Student: The target is a nuclear transport factor 2 family protein from Sphingomonadaceae.

Target sequence: MTGTNVLSVEDRLDIQELLARYAWTFDTGDVEGFVGCFTADAVLCEDAFEEPDRWEGAAGIRAMAEFFFSRPSFPGRQHHVSHIMIDGQGDEATVRSFCFVTDCKGEPPFMIRFAGHYLDKVVRQDGRWLFRDRLIRDWSGEALAAFPGQGGVKVPRARPPELRRPGFGG

Starting nanobody: EVQLQASGGGLVQPGGSLRLSCAASGISIRSADMSWYRQAPGKQREVVATIRINGTTKYQDSVEGRFTISRDMAKNTVYLQMNSLKPEDTAVYFCNADLAGPFPRDYWGQGTQVTVSS

Tutor: Every structure and binding effect here is computed rather than measured.

Student: What do the binder replacements p.Arg52Gln, p.Leu99Trp and p.Asp106Trp do?

Tutor: This design is predicted to bind far worse, so the starting nanobody remains the incumbent, our best so far. Gln52 cannot keep binder Arg52's salt bridge to target Asp103, and the tryptophans may crowd target Arg113 and Pro72. With no reliable pose, the cause is uncertain.

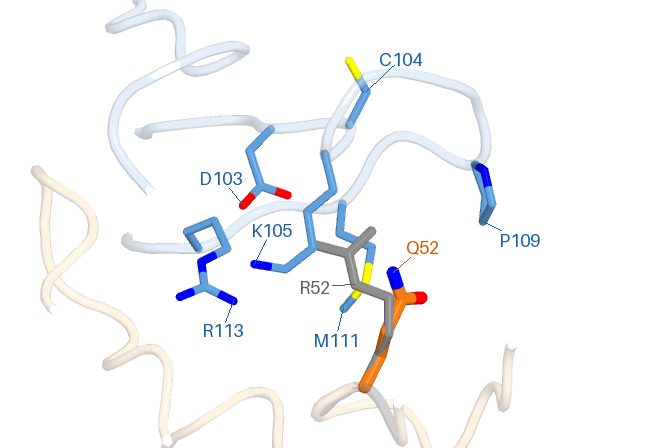
Replacement p.Arg52Gln laid onto the earlier pose, with the old side chain gray, the new one orange, and target residues including Asp103, Lys105 and Arg113 blue. Here and below, any dashes link polar atoms that lie close in one sampled model; a bond that most other predictions lack is treated as absent in the text.

Student: What about p.Ile53Val, p.Phe103Leu and p.Tyr107Leu?

Tutor: Predicted affinity is about unchanged, and the incumbent stays. Binder Leu103 keeps phenylalanine's hydrophobic contacts with target Phe26, Trp55, Met64 and Phe68, but misses Glu46 and Ile136. Binder Leu107 newly reaches target Pro160, perhaps compensating, while Val53 stays peripheral.

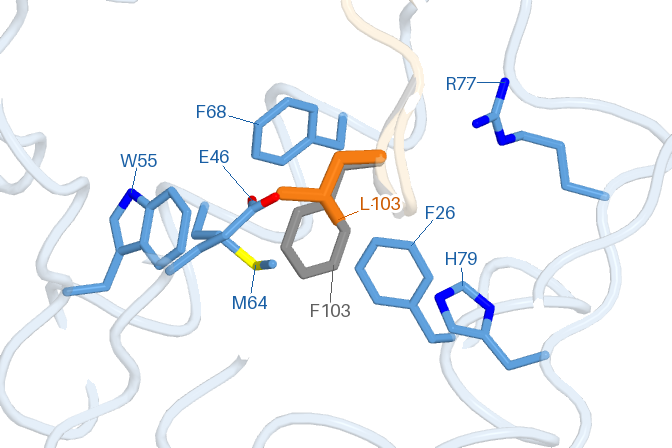
Replacement p.Phe103Leu with target Phe26, Trp55, Met64 and Phe68.

Student: And p.Ala100Gln, p.Phe103Ile and p.Arg105Lys?

Tutor: The calculation strongly disfavors them and cannot place the binder reliably. Branched Ile103 may fit the hydrophobic pocket poorly, and lysine may not reproduce binder Arg105's salt bridges to target Glu46 and Asp53. Binder Gln100 also adds bulk near target Arg113, so the blame cannot be assigned.

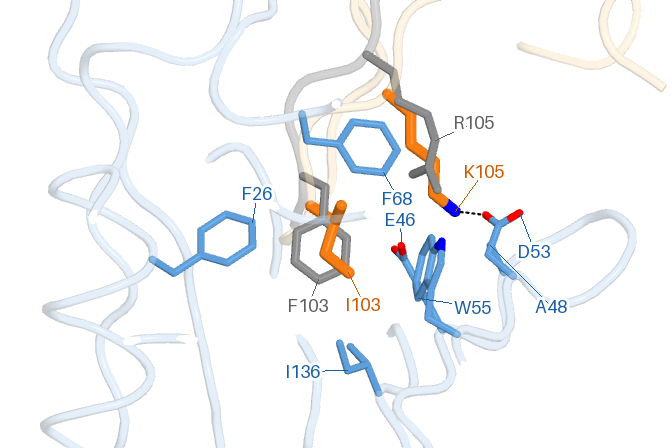
Replacements p.Phe103Ile and p.Arg105Lys with target Glu46, Asp53, Trp55 and Phe68.

Student: How do p.Ile53Leu, p.Pro104Gly and p.Arg105Val fare?

Tutor: They are expected to reduce affinity. Binder Pro104 nestles among target Phe68, Arg71, Ser73, Phe74 and Arg77, a patch that glycine only grazes. Binder Val105 forfeits both of arginine's salt bridges. Closer packing of binder Leu53 against target Met111 and Arg113 apparently cannot offset these losses.

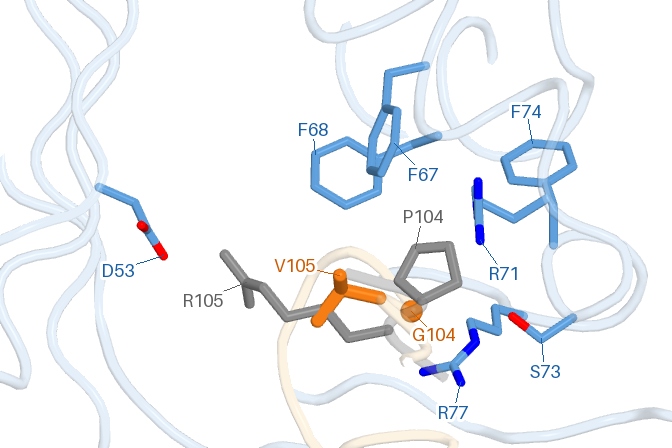
Replacements p.Pro104Gly and p.Arg105Val with target Asp53, Phe68, Arg71 and Arg77.

Student: What happens with p.Leu99Tyr, p.Ala100Trp and p.Pro104Tyr?

Tutor: Predicted binding is much worse, with no dependable pose. Three large rings enter the binder's CDR3 loop, two near target Arg113 and one in place of the closely packed proline. Crowding or an altered loop shape is plausible.

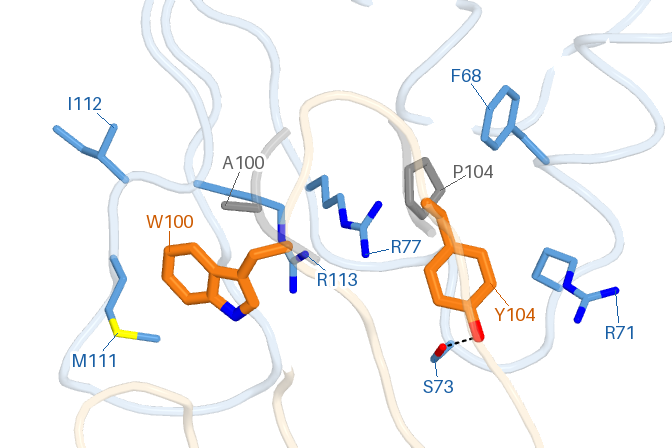
Replacements p.Pro104Tyr and p.Ala100Trp with target Phe68, Arg71, Arg77 and Arg113.

Student: And p.Leu99Tyr with p.Gly101Thr and p.Asp106Tyr?

Tutor: This design is heavily disfavored by the calculation, and its placement is unresolved. In the incumbent, Gly101's backbone hydrogen-bonds to target Arg77 and Arg113, and a side chain might disturb that approach. The tyrosines, near target Arg113 and Pro72, could also be responsible.

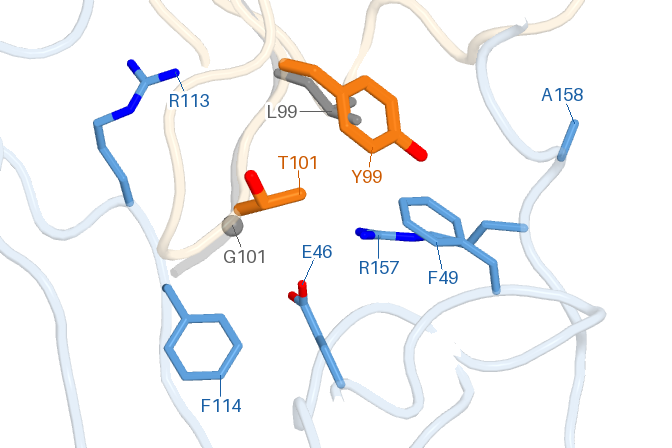
Replacements p.Gly101Thr and p.Leu99Tyr with target Glu46, Arg113 and Phe114.

Student: What about p.Ile53Ala, p.Arg105Tyr and p.Tyr107Phe?

Tutor: They are expected to enhance affinity, and this design becomes the incumbent. Binder Tyr105 trades the salt bridges to target Glu46 and Asp53 for hydrogen bonds, keeps contact with Phe49 and Phe68, and adds Leu163. A ring with a polar tip seems to suit this partly acidic, partly hydrophobic patch. Binder Phe107 rests on target Pro160 and Glu162, where tyrosine had no lasting contact, while binder Ala53 remains marginal. The credit belongs to the set.

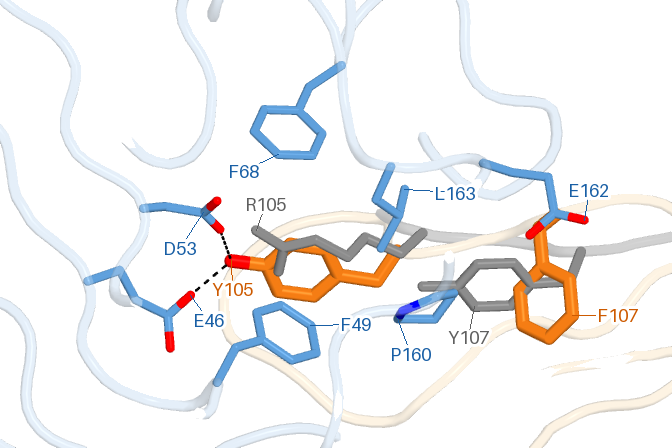
Replacements p.Arg105Tyr and p.Tyr107Phe with target Glu46, Asp53, Pro160 and Leu163.

Student: From there, what do p.Arg52Glu, p.Phe103His and p.Tyr105Trp do?

Tutor: They are expected to reduce affinity sharply. Binder Glu52 loses the salt bridge to target Asp103, and binder Trp105 lacks tyrosine's hydrogen bonds to the two target acids. Binder His103 gains a hydrogen bond to target Glu46, but burying a polar ring among hydrophobic residues may be costly.

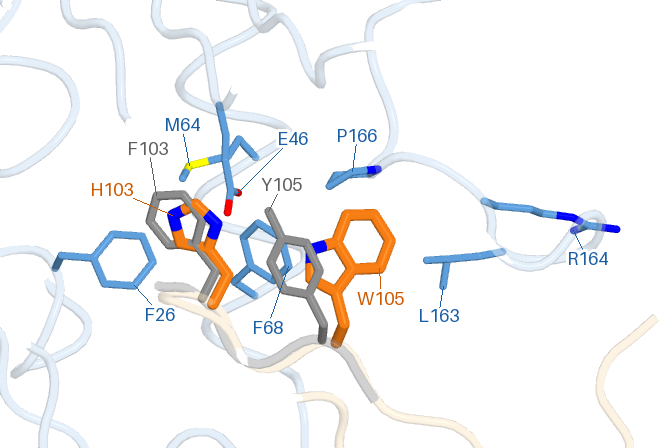
Replacements p.Phe103His and p.Tyr105Trp with target Phe26, Glu46, Phe68 and Leu163.

Student: How about p.Asp98Asn, p.Phe103Leu and p.Pro104Ala?

Tutor: That design is predicted to bind far worse and has no trustworthy pose. Neutral asparagine cannot keep binder Asp98's salt bridges to target Lys105 and Arg113, and alanine lacks proline's rigid ring. Since binder Leu103 is tolerated in an earlier design, those two changes are likelier causes.

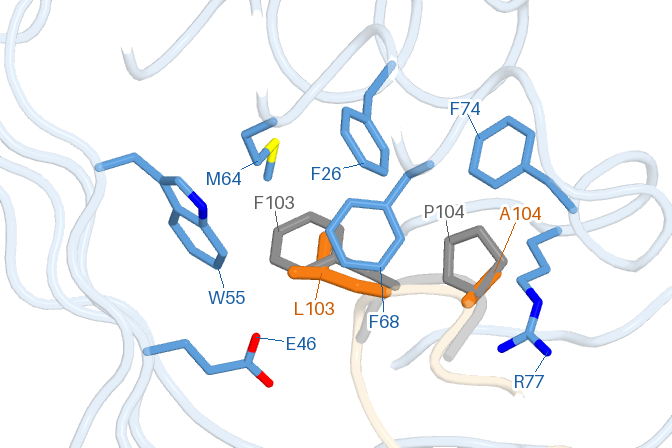
Replacements p.Phe103Leu and p.Pro104Ala with target Phe26, Trp55, Phe68 and Arg77.

Student: And p.Leu99Asp, p.Pro104Glu and p.Tyr105His?

Tutor: The calculation strongly disfavors them, yielding no convincing complex. Acids replace binder Leu99, which touches target Pro160, and binder Pro104, which lies against target Phe68 and Phe74. Stripping water from those charges may be expensive, and histidine may fall short of tyrosine's partners.

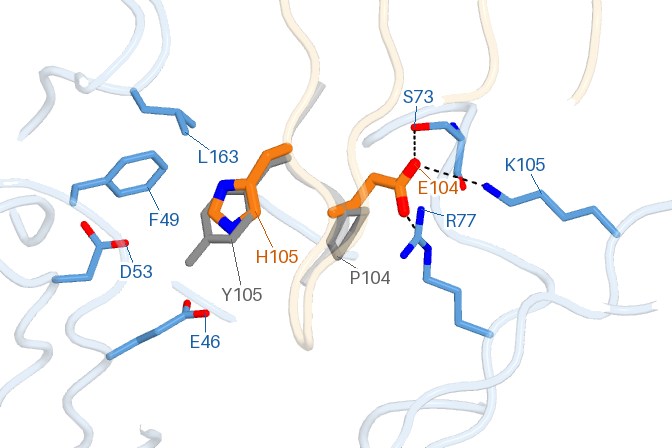
Replacements p.Tyr105His and p.Pro104Glu with target Glu46, Asp53, Ser73 and Arg77.

Student: What happens with p.Arg52Phe, p.Asp98Glu and p.Pro102Tyr?

Tutor: This design is favored by the calculation and becomes the incumbent. In a shifted pose, binder Tyr102 appears to fill space that proline leaves empty, hydrogen-bonding to target Tyr22 and Tyr118 and adding packing against Phe26, His79 and Val101. The longer binder Glu98 forms salt bridges with target Arg71, Arg77 and Arg113. Binder Phe52 gives up the bridge to target Asp103, but lies against Pro72, Ser73 and Lys105 and removes a positive charge near Arg113. Any of the three may contribute.

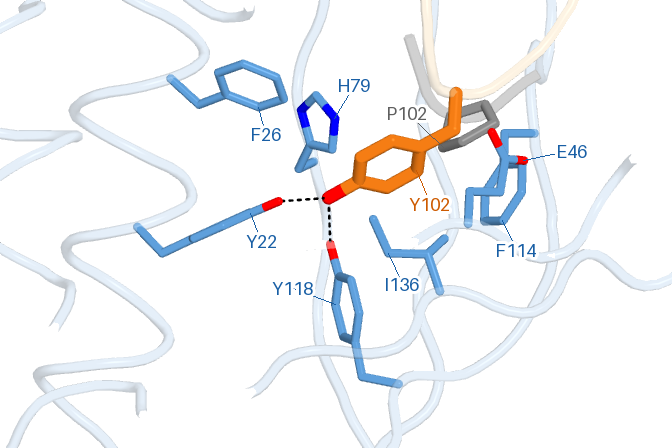
Replacement p.Pro102Tyr with target Tyr22, Phe26, His79 and Tyr118.

Student: What if p.Ser28Thr accompanies the reversions p.Phe52Arg and p.Tyr102Pro?

Tutor: Predicted binding is far worse. The pose shifts, binder Pro102 loses the hydrogen bonds to both target tyrosines, and binder Arg52 leaves target Pro72 without regaining its salt bridge. Binder position 28 stays off the interface, which suggests that Phe52, Tyr102 or both matter.

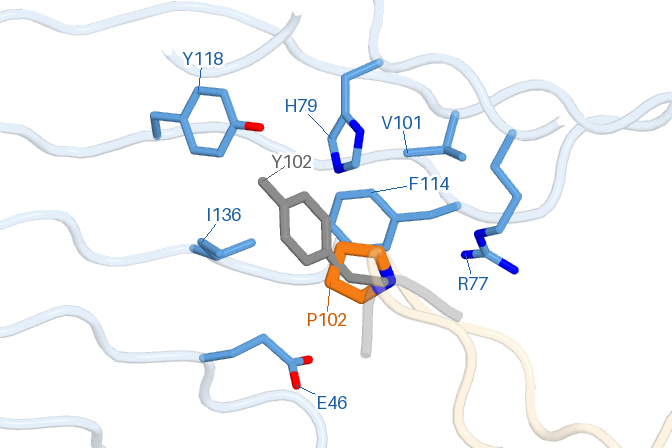
Replacement p.Tyr102Pro with target His79, Phe114, Tyr118 and Ile136.

Student: How do p.Thr56Asp, p.Gly101Leu and p.Phe103Tyr fare?

Tutor: A large reduction in affinity is expected. The binder docks differently, with Tyr103 against target Val101, Arg113 and Phe114, away from the pocket at Trp55 and Met64. Binder Asp56 loses threonine's hold on target Lys105, and binder Leu101 meets target Arg157. The added bulk or hydroxyl may prevent the earlier fit.

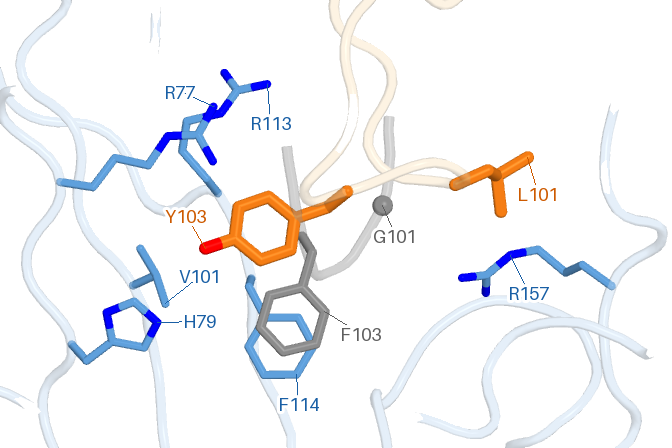
Replacements p.Phe103Tyr and p.Gly101Leu with target Val101, Arg113, Phe114 and Arg157, the old binder laid onto the new pose.

Student: What about p.Asn54Glu, p.Leu99Trp and p.Tyr105Ile?

Tutor: These are strongly disfavored by the calculation. As the pose shifts, each position loses a hydrogen bond: binder 54 to target Lys105's backbone, binder 99 to target Arg113, and binder 105 to target Asp53. Contact between binder Trp99 and target Pro160 seems poor compensation.

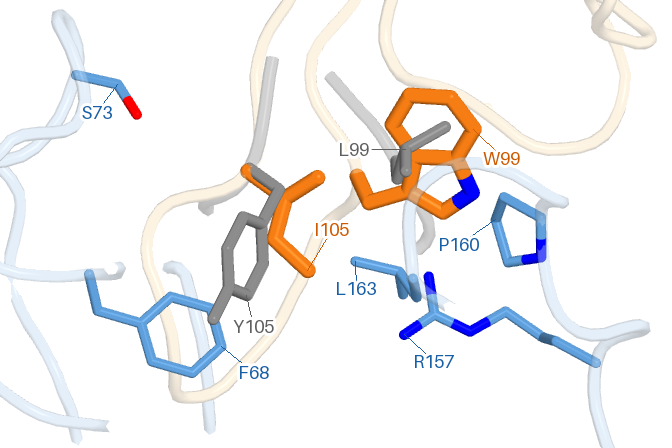
Replacements p.Tyr105Ile and p.Leu99Trp with target Phe68, Pro160 and Leu163, the old binder laid onto the new pose.

Student: And p.Asp33Gln, p.Glu98Tyr and p.Pro104Leu?

Tutor: The design is predicted to bind much worse. Binder Gln33 and Tyr98 still touch target Arg113, but the salt bridges from both positions are gone, probably leaving the target's arginines poorly balanced. The pose shifts, and binder Leu104 meets target Ser73 and Arg77 instead of Phe67 and Phe68.

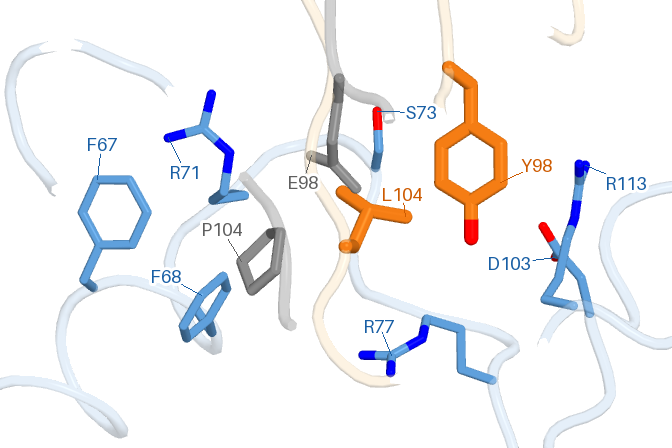
Replacements p.Pro104Leu and p.Glu98Tyr with target Phe68, Arg71, Arg77 and Arg113.

Student: Which design is best overall?

Tutor: The incumbent carrying p.Arg52Phe, p.Ile53Ala, p.Asp98Glu, p.Pro102Tyr, p.Arg105Tyr and p.Tyr107Phe. It is predicted to bind far better than the start, with a confidently modelled interface.

Final sequence: EVQLQASGGGLVQPGGSLRLSCAASGISIRSADMSWYRQAPGKQREVVATIFANGTTKYQDSVEGRFTISRDMAKNTVYLQMNSLKPEDTAVYFCNAELAGYFPYDFWGQGTQVTVSS

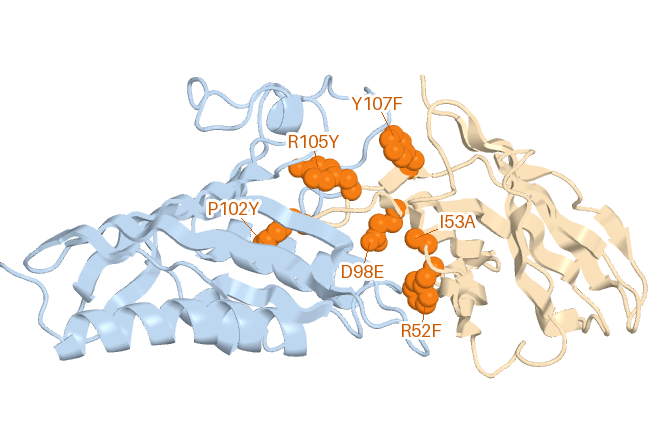
The final complex, with the target pale blue, the binder pale orange and side chains that differ from the start as orange spheres.

Student: So what does this target want from a binder?

Tutor: The predictions favor an interface carried by CDR3, though grouped replacements make each preference an inference. Binder 98 suits an acid facing the target's arginines, with binder Asp33 assisting. Binder 102 suits a tyrosine reaching target Tyr22 and Tyr118. Binder 103 suits a nonpolar pocket filler, phenylalanine or possibly leucine, and 105 a tyrosine that packs while hydrogen-bonding to target Asp53. Binder Gly101 and Pro104 appear worth keeping for loop shape, while Phe52 and Phe107 cover target Pro72 and Pro160 respectively.

The predictions disfavor designs that add bulk at binder 99 to 101, remove the charge at 98, put a polar ring at 103 or replace Pro104.